# Side-chain replacements in a minibinder against MsrA

The target was peptide methionine sulfoxide reductase MsrA.

Target sequence: MKKLLTLLLVTISCQFIYAQNMENQLPSWNKLTDFEKHVIVDKGTERPGTGIYNAHFEEGTYTCKRCDSPLYTSGDKFDGHCGWPSFDDEIEGAVKRKTDKDGRRTEILCANCDAHLGHVFEGEHLTDKNVRHCVNSVSLNFEPVIVAEENVAIFAGGCFWGVEYYFAELPGVTKTEVGYTGGKKNNPSYREVCYTDTGHAEALQVTYDPSKVTYEELAKLFFEIHDPTQVDRQGPDVGTQYRSEVFYTNNNQKEIAEKLIAELEDNGYKVATKVTEASTFWDAEEYHQMYYFKKDKTPYCHIKTKRFE

Starting binder sequence: MRIMTLEEIGQKAKEEYIDMEDPEAEIPHYMAQLYAETGLEKLVSDEEFAAYKMKFLLKVRAELAARQ

Every structure and binding effect described here is a model's prediction, plausible but never measured.

## The patch around target Pro236

The first design carried A32R in the binder's second helix, and computed binding went down sharply. Ala32 had rested against target Pro236 and Tyr300, whereas with arginine the binder could not be placed reliably. A long, charged side chain probably did not fit where a methyl group had sat. The starting binder remained the parent sequence, the best so far and the basis for the next design.

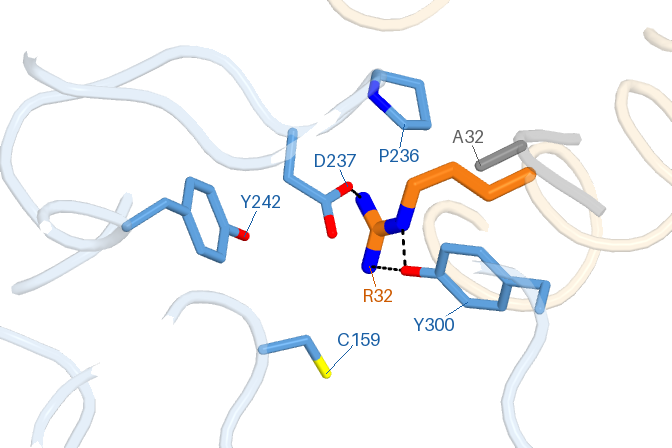
A32R is shown near target Pro236, Asp237 and Tyr300, with the old side chain in gray, the new one in orange and target residues in blue. Each close-up shows one of several predicted models, with close polar atoms joined by dashes; some don't hold up in repeat predictions, and the text doesn't count them.

A36M, one turn along the same helix, was predicted to boost binding. Ala36 had made no lasting contact with the target, but methionine reached Pro236. Its flexible, nonpolar chain presumably covered a part of the proline ring that alanine was too short to touch. This design became the parent sequence.

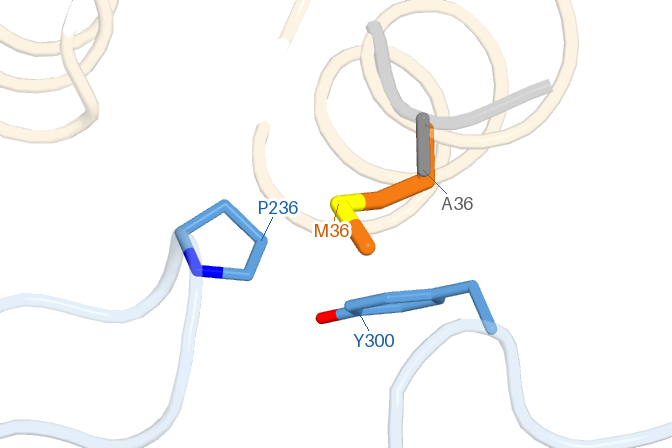
A36M is shown beside target Pro236 and Tyr300.

The replacement D46A, in the third helix, ranked better. Asp46 had formed a salt bridge with target Arg233, while alanine only grazed Arg233, Gly235, Pro236 and Val238. Farther along the helix, binder Leu57 settled against target Tyr195. An exposed salt bridge can be worth little, and removing a charge beside a largely nonpolar loop may have let the helix sit more comfortably. D46A was carried forward with A36M.

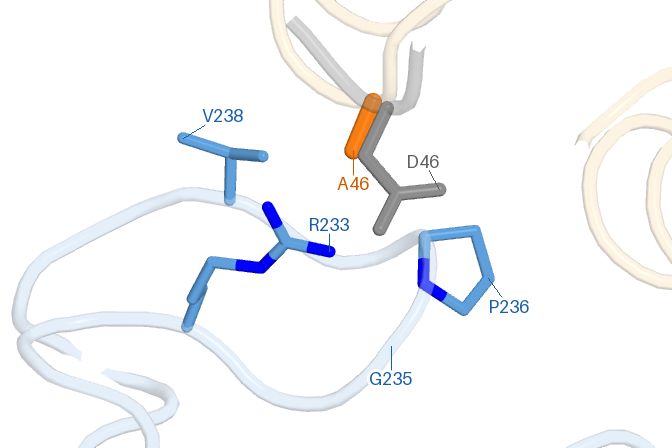
D46A is shown with target Arg233, Gly235, Pro236 and Val238.

## The binder's loop and helical face

For D22N, in the loop before the second helix, the predicted effect was neutral. Asparagine lay against target Tyr287 as aspartate had, suggesting that this contact did not need the charge. Binder His29 traded a hydrogen bond to target Tyr190 for one to Tyr292 and moved off Cys159 and Tyr242. The parent sequence was kept.

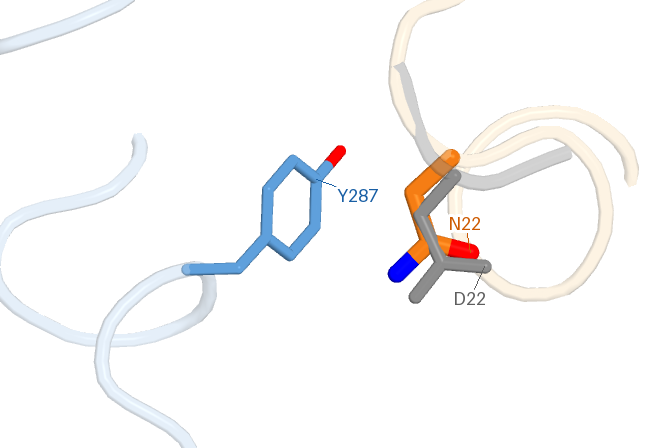
D22N is shown next to target Tyr287.

M36R/M54R/R61I, spanning the second and third helices, ranked far worse and was dropped. Binder Arg36 lay against target Cys301 in place of Pro236, Arg54 kept little of methionine's contact with target Tyr195, and Ile61 lost touch with target Arg191, ending a close approach of like charges. Losing the methionine on the proline was a plausible cost, but this design alone could not separate the three replacements.

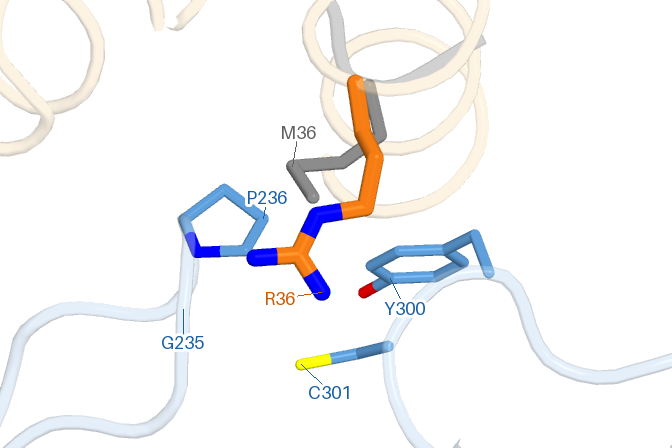
M36R is shown with target Gly235, Pro236, Tyr300 and Cys301.

A32I/F49I/L57F was expected to hurt binding severely. Binder Ile32 still met target Pro236 and Tyr300, and Phe57 still met target Tyr195, but Ile49 hardly reached the proline that Phe49 had covered. Binder Glu26 took over Glu21's salt bridge to target Lys295, and hydrogen bonds formed from binder Tyr17 and Glu26 to target Lys297 and Tyr291, respectively. Crowding at position 32 or loss of the ring at 49 may have been responsible. None of the replacements was kept.

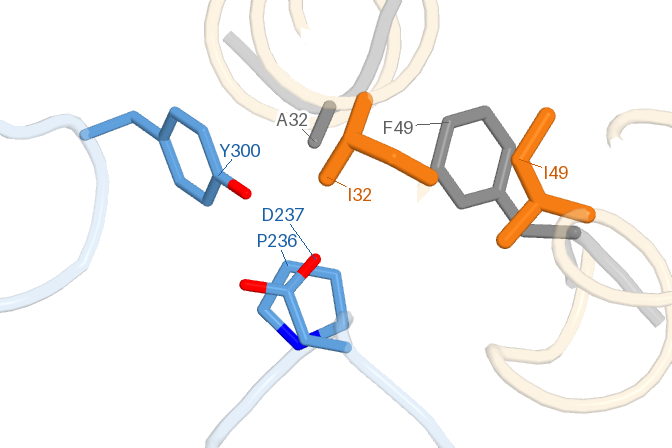
A32I and F49I are shown around target Pro236, Asp237 and Tyr300.

## The edge at target Arg191 and Tyr195

M54R on its own left computed binding about level. Binder Met54 had leaned on target Tyr195, and arginine only brushed it, so that contact apparently contributed little. The parent sequence stayed as it was.

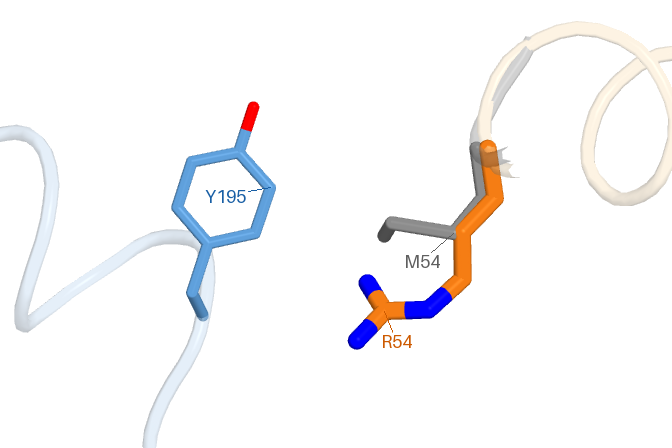
M54R is shown beside target Tyr195.

The predicted effect of E24L, near the start of the second helix, was negative. Glu24 had only skimmed target Tyr190, Arg191 and Tyr195, whereas leucine pressed against Arg191 and made a backbone hydrogen bond to Tyr195. However, binder Glu21, Asp22 and Gln33 lost their respective contacts with target Lys295, Tyr287 and Tyr300. The local gain seemed to come at the expense of the wider fit, and glutamate may better suit the positive Arg191. Glu24 was retained.

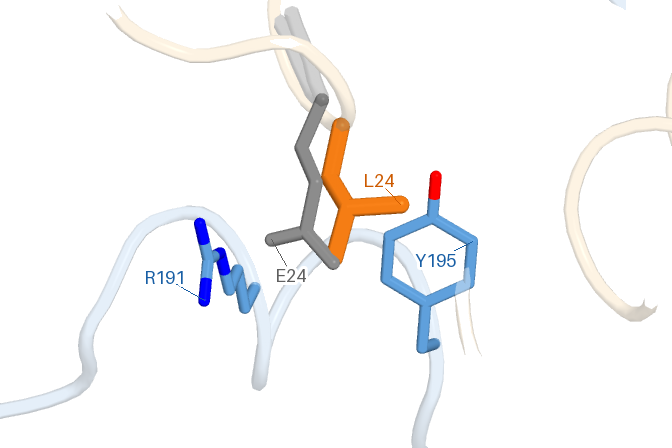
E24L is shown with target Arg191 and Tyr195.

D22N/M54R/R61I ranked alongside the parent sequence and was not adopted. Binder Asn22 stayed on target Tyr287, while binder Arg54, Leu58 and Ile61 all met target Tyr195. Removing the positive charge near target Arg191 brought no evident net benefit. Because M54R and R61I were tolerated together here, M36R became the likeliest cause of the large drop with M36R/M54R/R61I.

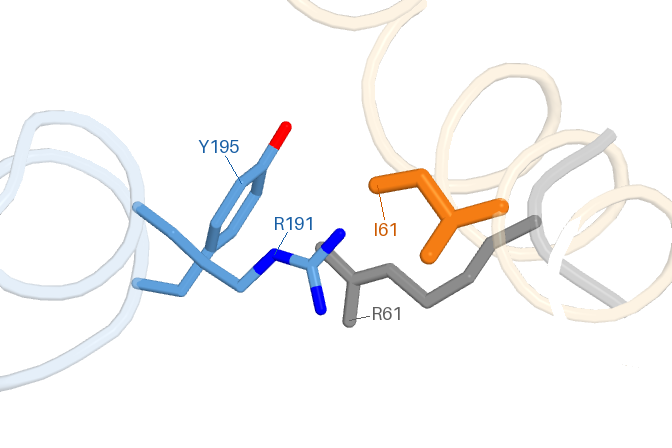
R61I is shown near target Arg191 and Tyr195.

L57M, in the third helix, was expected to neither help nor hurt. Methionine touched target Tyr195 more lightly than leucine had, while binder Arg61 moved onto that ring, perhaps compensating. The parent sequence was unchanged.

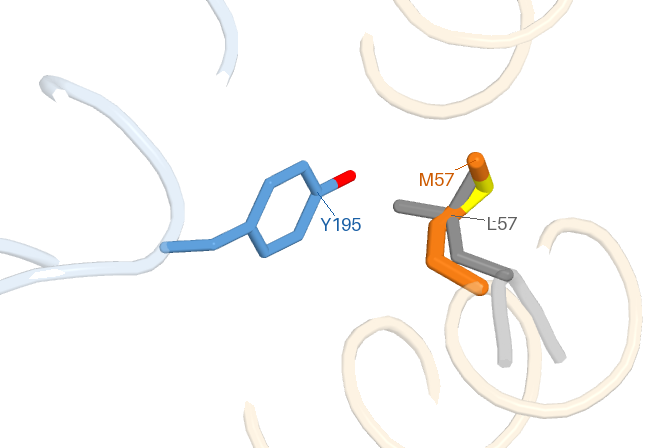
L57M is shown beside target Tyr195.

## The loop at target Tyr287 and the third helix

D22L was predicted to diminish binding and was set aside. Unlike aspartate, leucine held no stable contact with target Tyr287. Binder Pro23 met that ring instead, and binder Glu21 lost both Tyr287 and its salt bridge to target Lys295, which passed to binder Glu26. Aspartate and asparagine often support turns by hydrogen bonding to nearby backbone; leucine cannot, so the loop may have shifted.

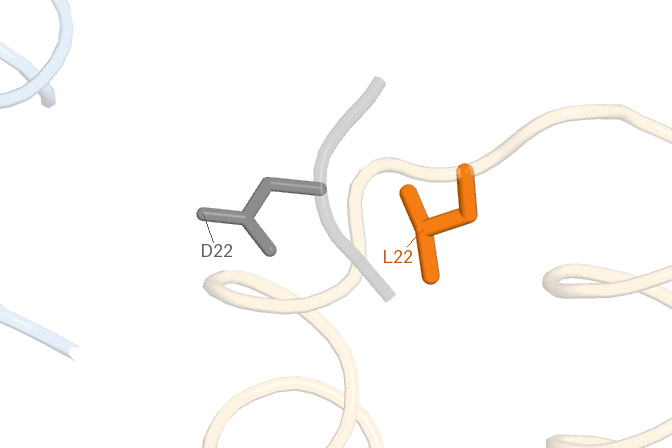
D22L is shown with the old binder laid onto the new pose and no target residue close enough to draw.

With D22N/M54R/L57M, computed binding went up, although each replacement had been neutral alone. Binder Asn22 stayed against target Tyr287, while Arg54 left target Tyr195 and Met57 only grazed it. Binder Tyr17 gained a hydrogen bond to target Lys297, and binder Glu26 bonded to target Tyr291 and replaced Glu21 as the partner of Lys295. Binder His29 lost target Cys159 and Tyr190. The new polar contacts may have helped, but they had also appeared with A32I/F49I/L57F, so they did not fully explain the gain. All three replacements entered the parent sequence.

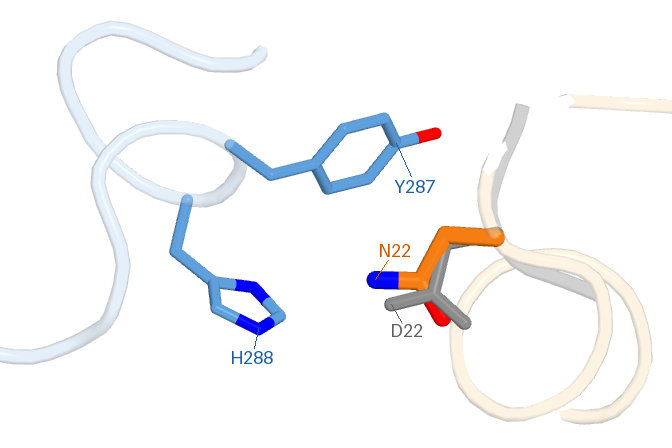
D22N is shown with target Tyr287 and His288.

Adding R61I made no appreciable difference to the ranking. Isoleucine kept the contact with target Tyr195 and removed the like-charge pairing with target Arg191. Binder Glu21 regained target Lys295, but the hydrogen bonds to target Lys297 and Tyr291 disappeared. These changes may have cancelled out, and Arg61 stayed.

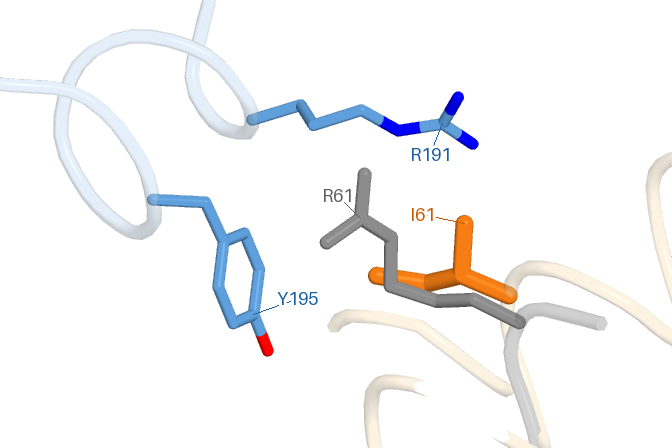
R61I is shown alongside target Arg191 and Tyr195.

## The second helix and its preceding loop

A32M had a strongly negative predicted effect and was discarded. Methionine kept alanine's contacts with target Pro236 and Tyr300 and also reached Asp237. Yet binder Phe49 came off Pro236, and binder Lys53 lost its salt bridge to Asp237. The larger side chain seemed to displace its neighbors, and since methionine is uncharged, bulk alone could account for the trouble at this position.

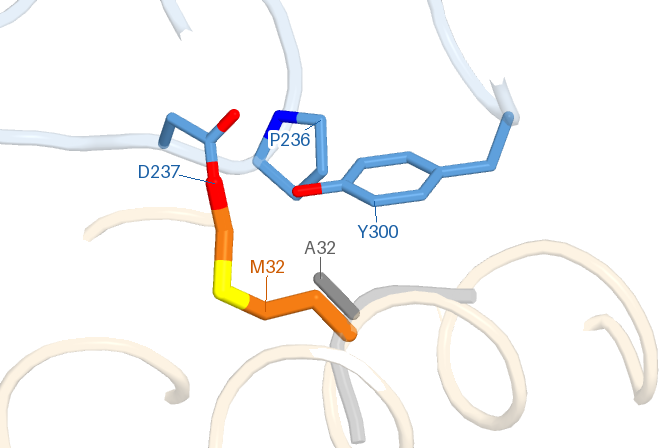
A32M is shown among target Pro236, Asp237 and Tyr300.

The loop replacement N22L ranked worse. Leucine again failed to hold target Tyr287, and binder Tyr17, Glu21 and Ala25 lost their respective contacts with target Lys297, Tyr287 and Trp161. New hydrogen bonds from binder His29 to target Tyr190 and Tyr300 evidently did not make up for this. The result supported a short, polar residue at position 22, and Asn22 was kept.

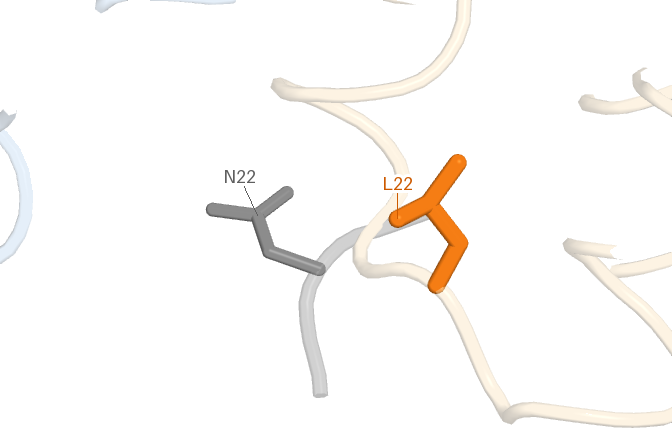
N22L is shown with the old binder superimposed on the new pose and no target residue near enough to draw.

Computed binding fell steeply with H29R/A32L/M57F. Binder His29 had nestled among target Trp161, Tyr292 and Tyr300, with a hydrogen bond to Tyr292. Arginine kept Trp161 but turned to Tyr291, bringing its charge close to target Lys297. Binder Leu32 lost target Tyr300, and binder Phe49 left target Pro236, while Phe57 lay against target Arg191 and Tyr195. Bulk at position 32 could have explained the fall by itself, so the effects of the other two replacements remained uncertain. The parent sequence stood.

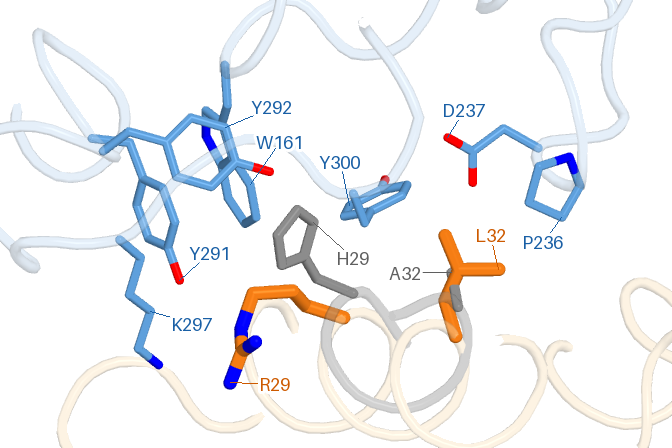
H29R and A32L are shown with target Trp161, Pro236, Tyr291, Tyr292, Lys297 and Tyr300.

## The whole interface

The best design overall carried D22N/A36M/D46A/M54R/L57M. It ranked far better than the starting binder, and its interface was predicted with confidence.

Final binder sequence: MRIMTLEEIGQKAKEEYIDMENPEAEIPHYMAQLYMETGLEKLVSAEEFAAYKRKFMLKVRAELAARQ

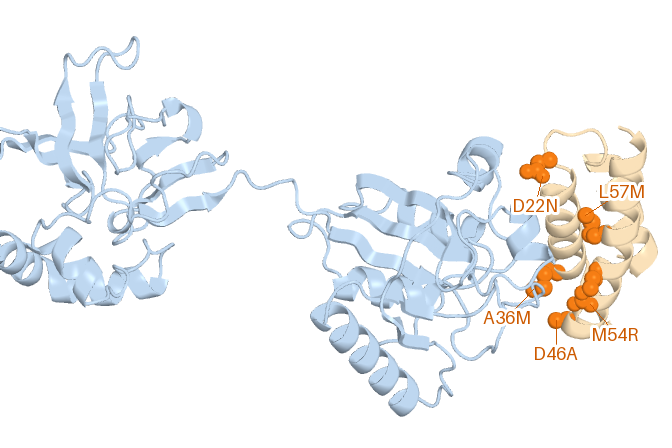
The final complex is shown with the target in pale blue, the binder in pale orange and the side chains that differ from the start as orange spheres.

The predictions favored a close, nonpolar fit around target Pro236: a small alanine at binder position 32, methionine at 36, and alanine over aspartate at 46. Binder Tyr35 and Phe49 also covered the proline, flanked by salt bridges from binder Glu47 and Lys53 to target Arg233 and Asp237. Binder Ala25, Glu26 and His29 engaged target Trp161 and the surrounding tyrosines, although none of these supporting residues was tested alone.

Toward the edges, the predictions favored aspartate or asparagine at binder position 22, against target Tyr287, and glutamate over leucine at 24, near target Arg191. Binder positions 54, 57 and 61, around target Tyr195, were tolerant, with Arg54 and Met57 expected to help only when combined with Asn22. The changes to avoid were leucine at 22 or 24, probably arginine at 36 and, above all, a bulky side chain at 32.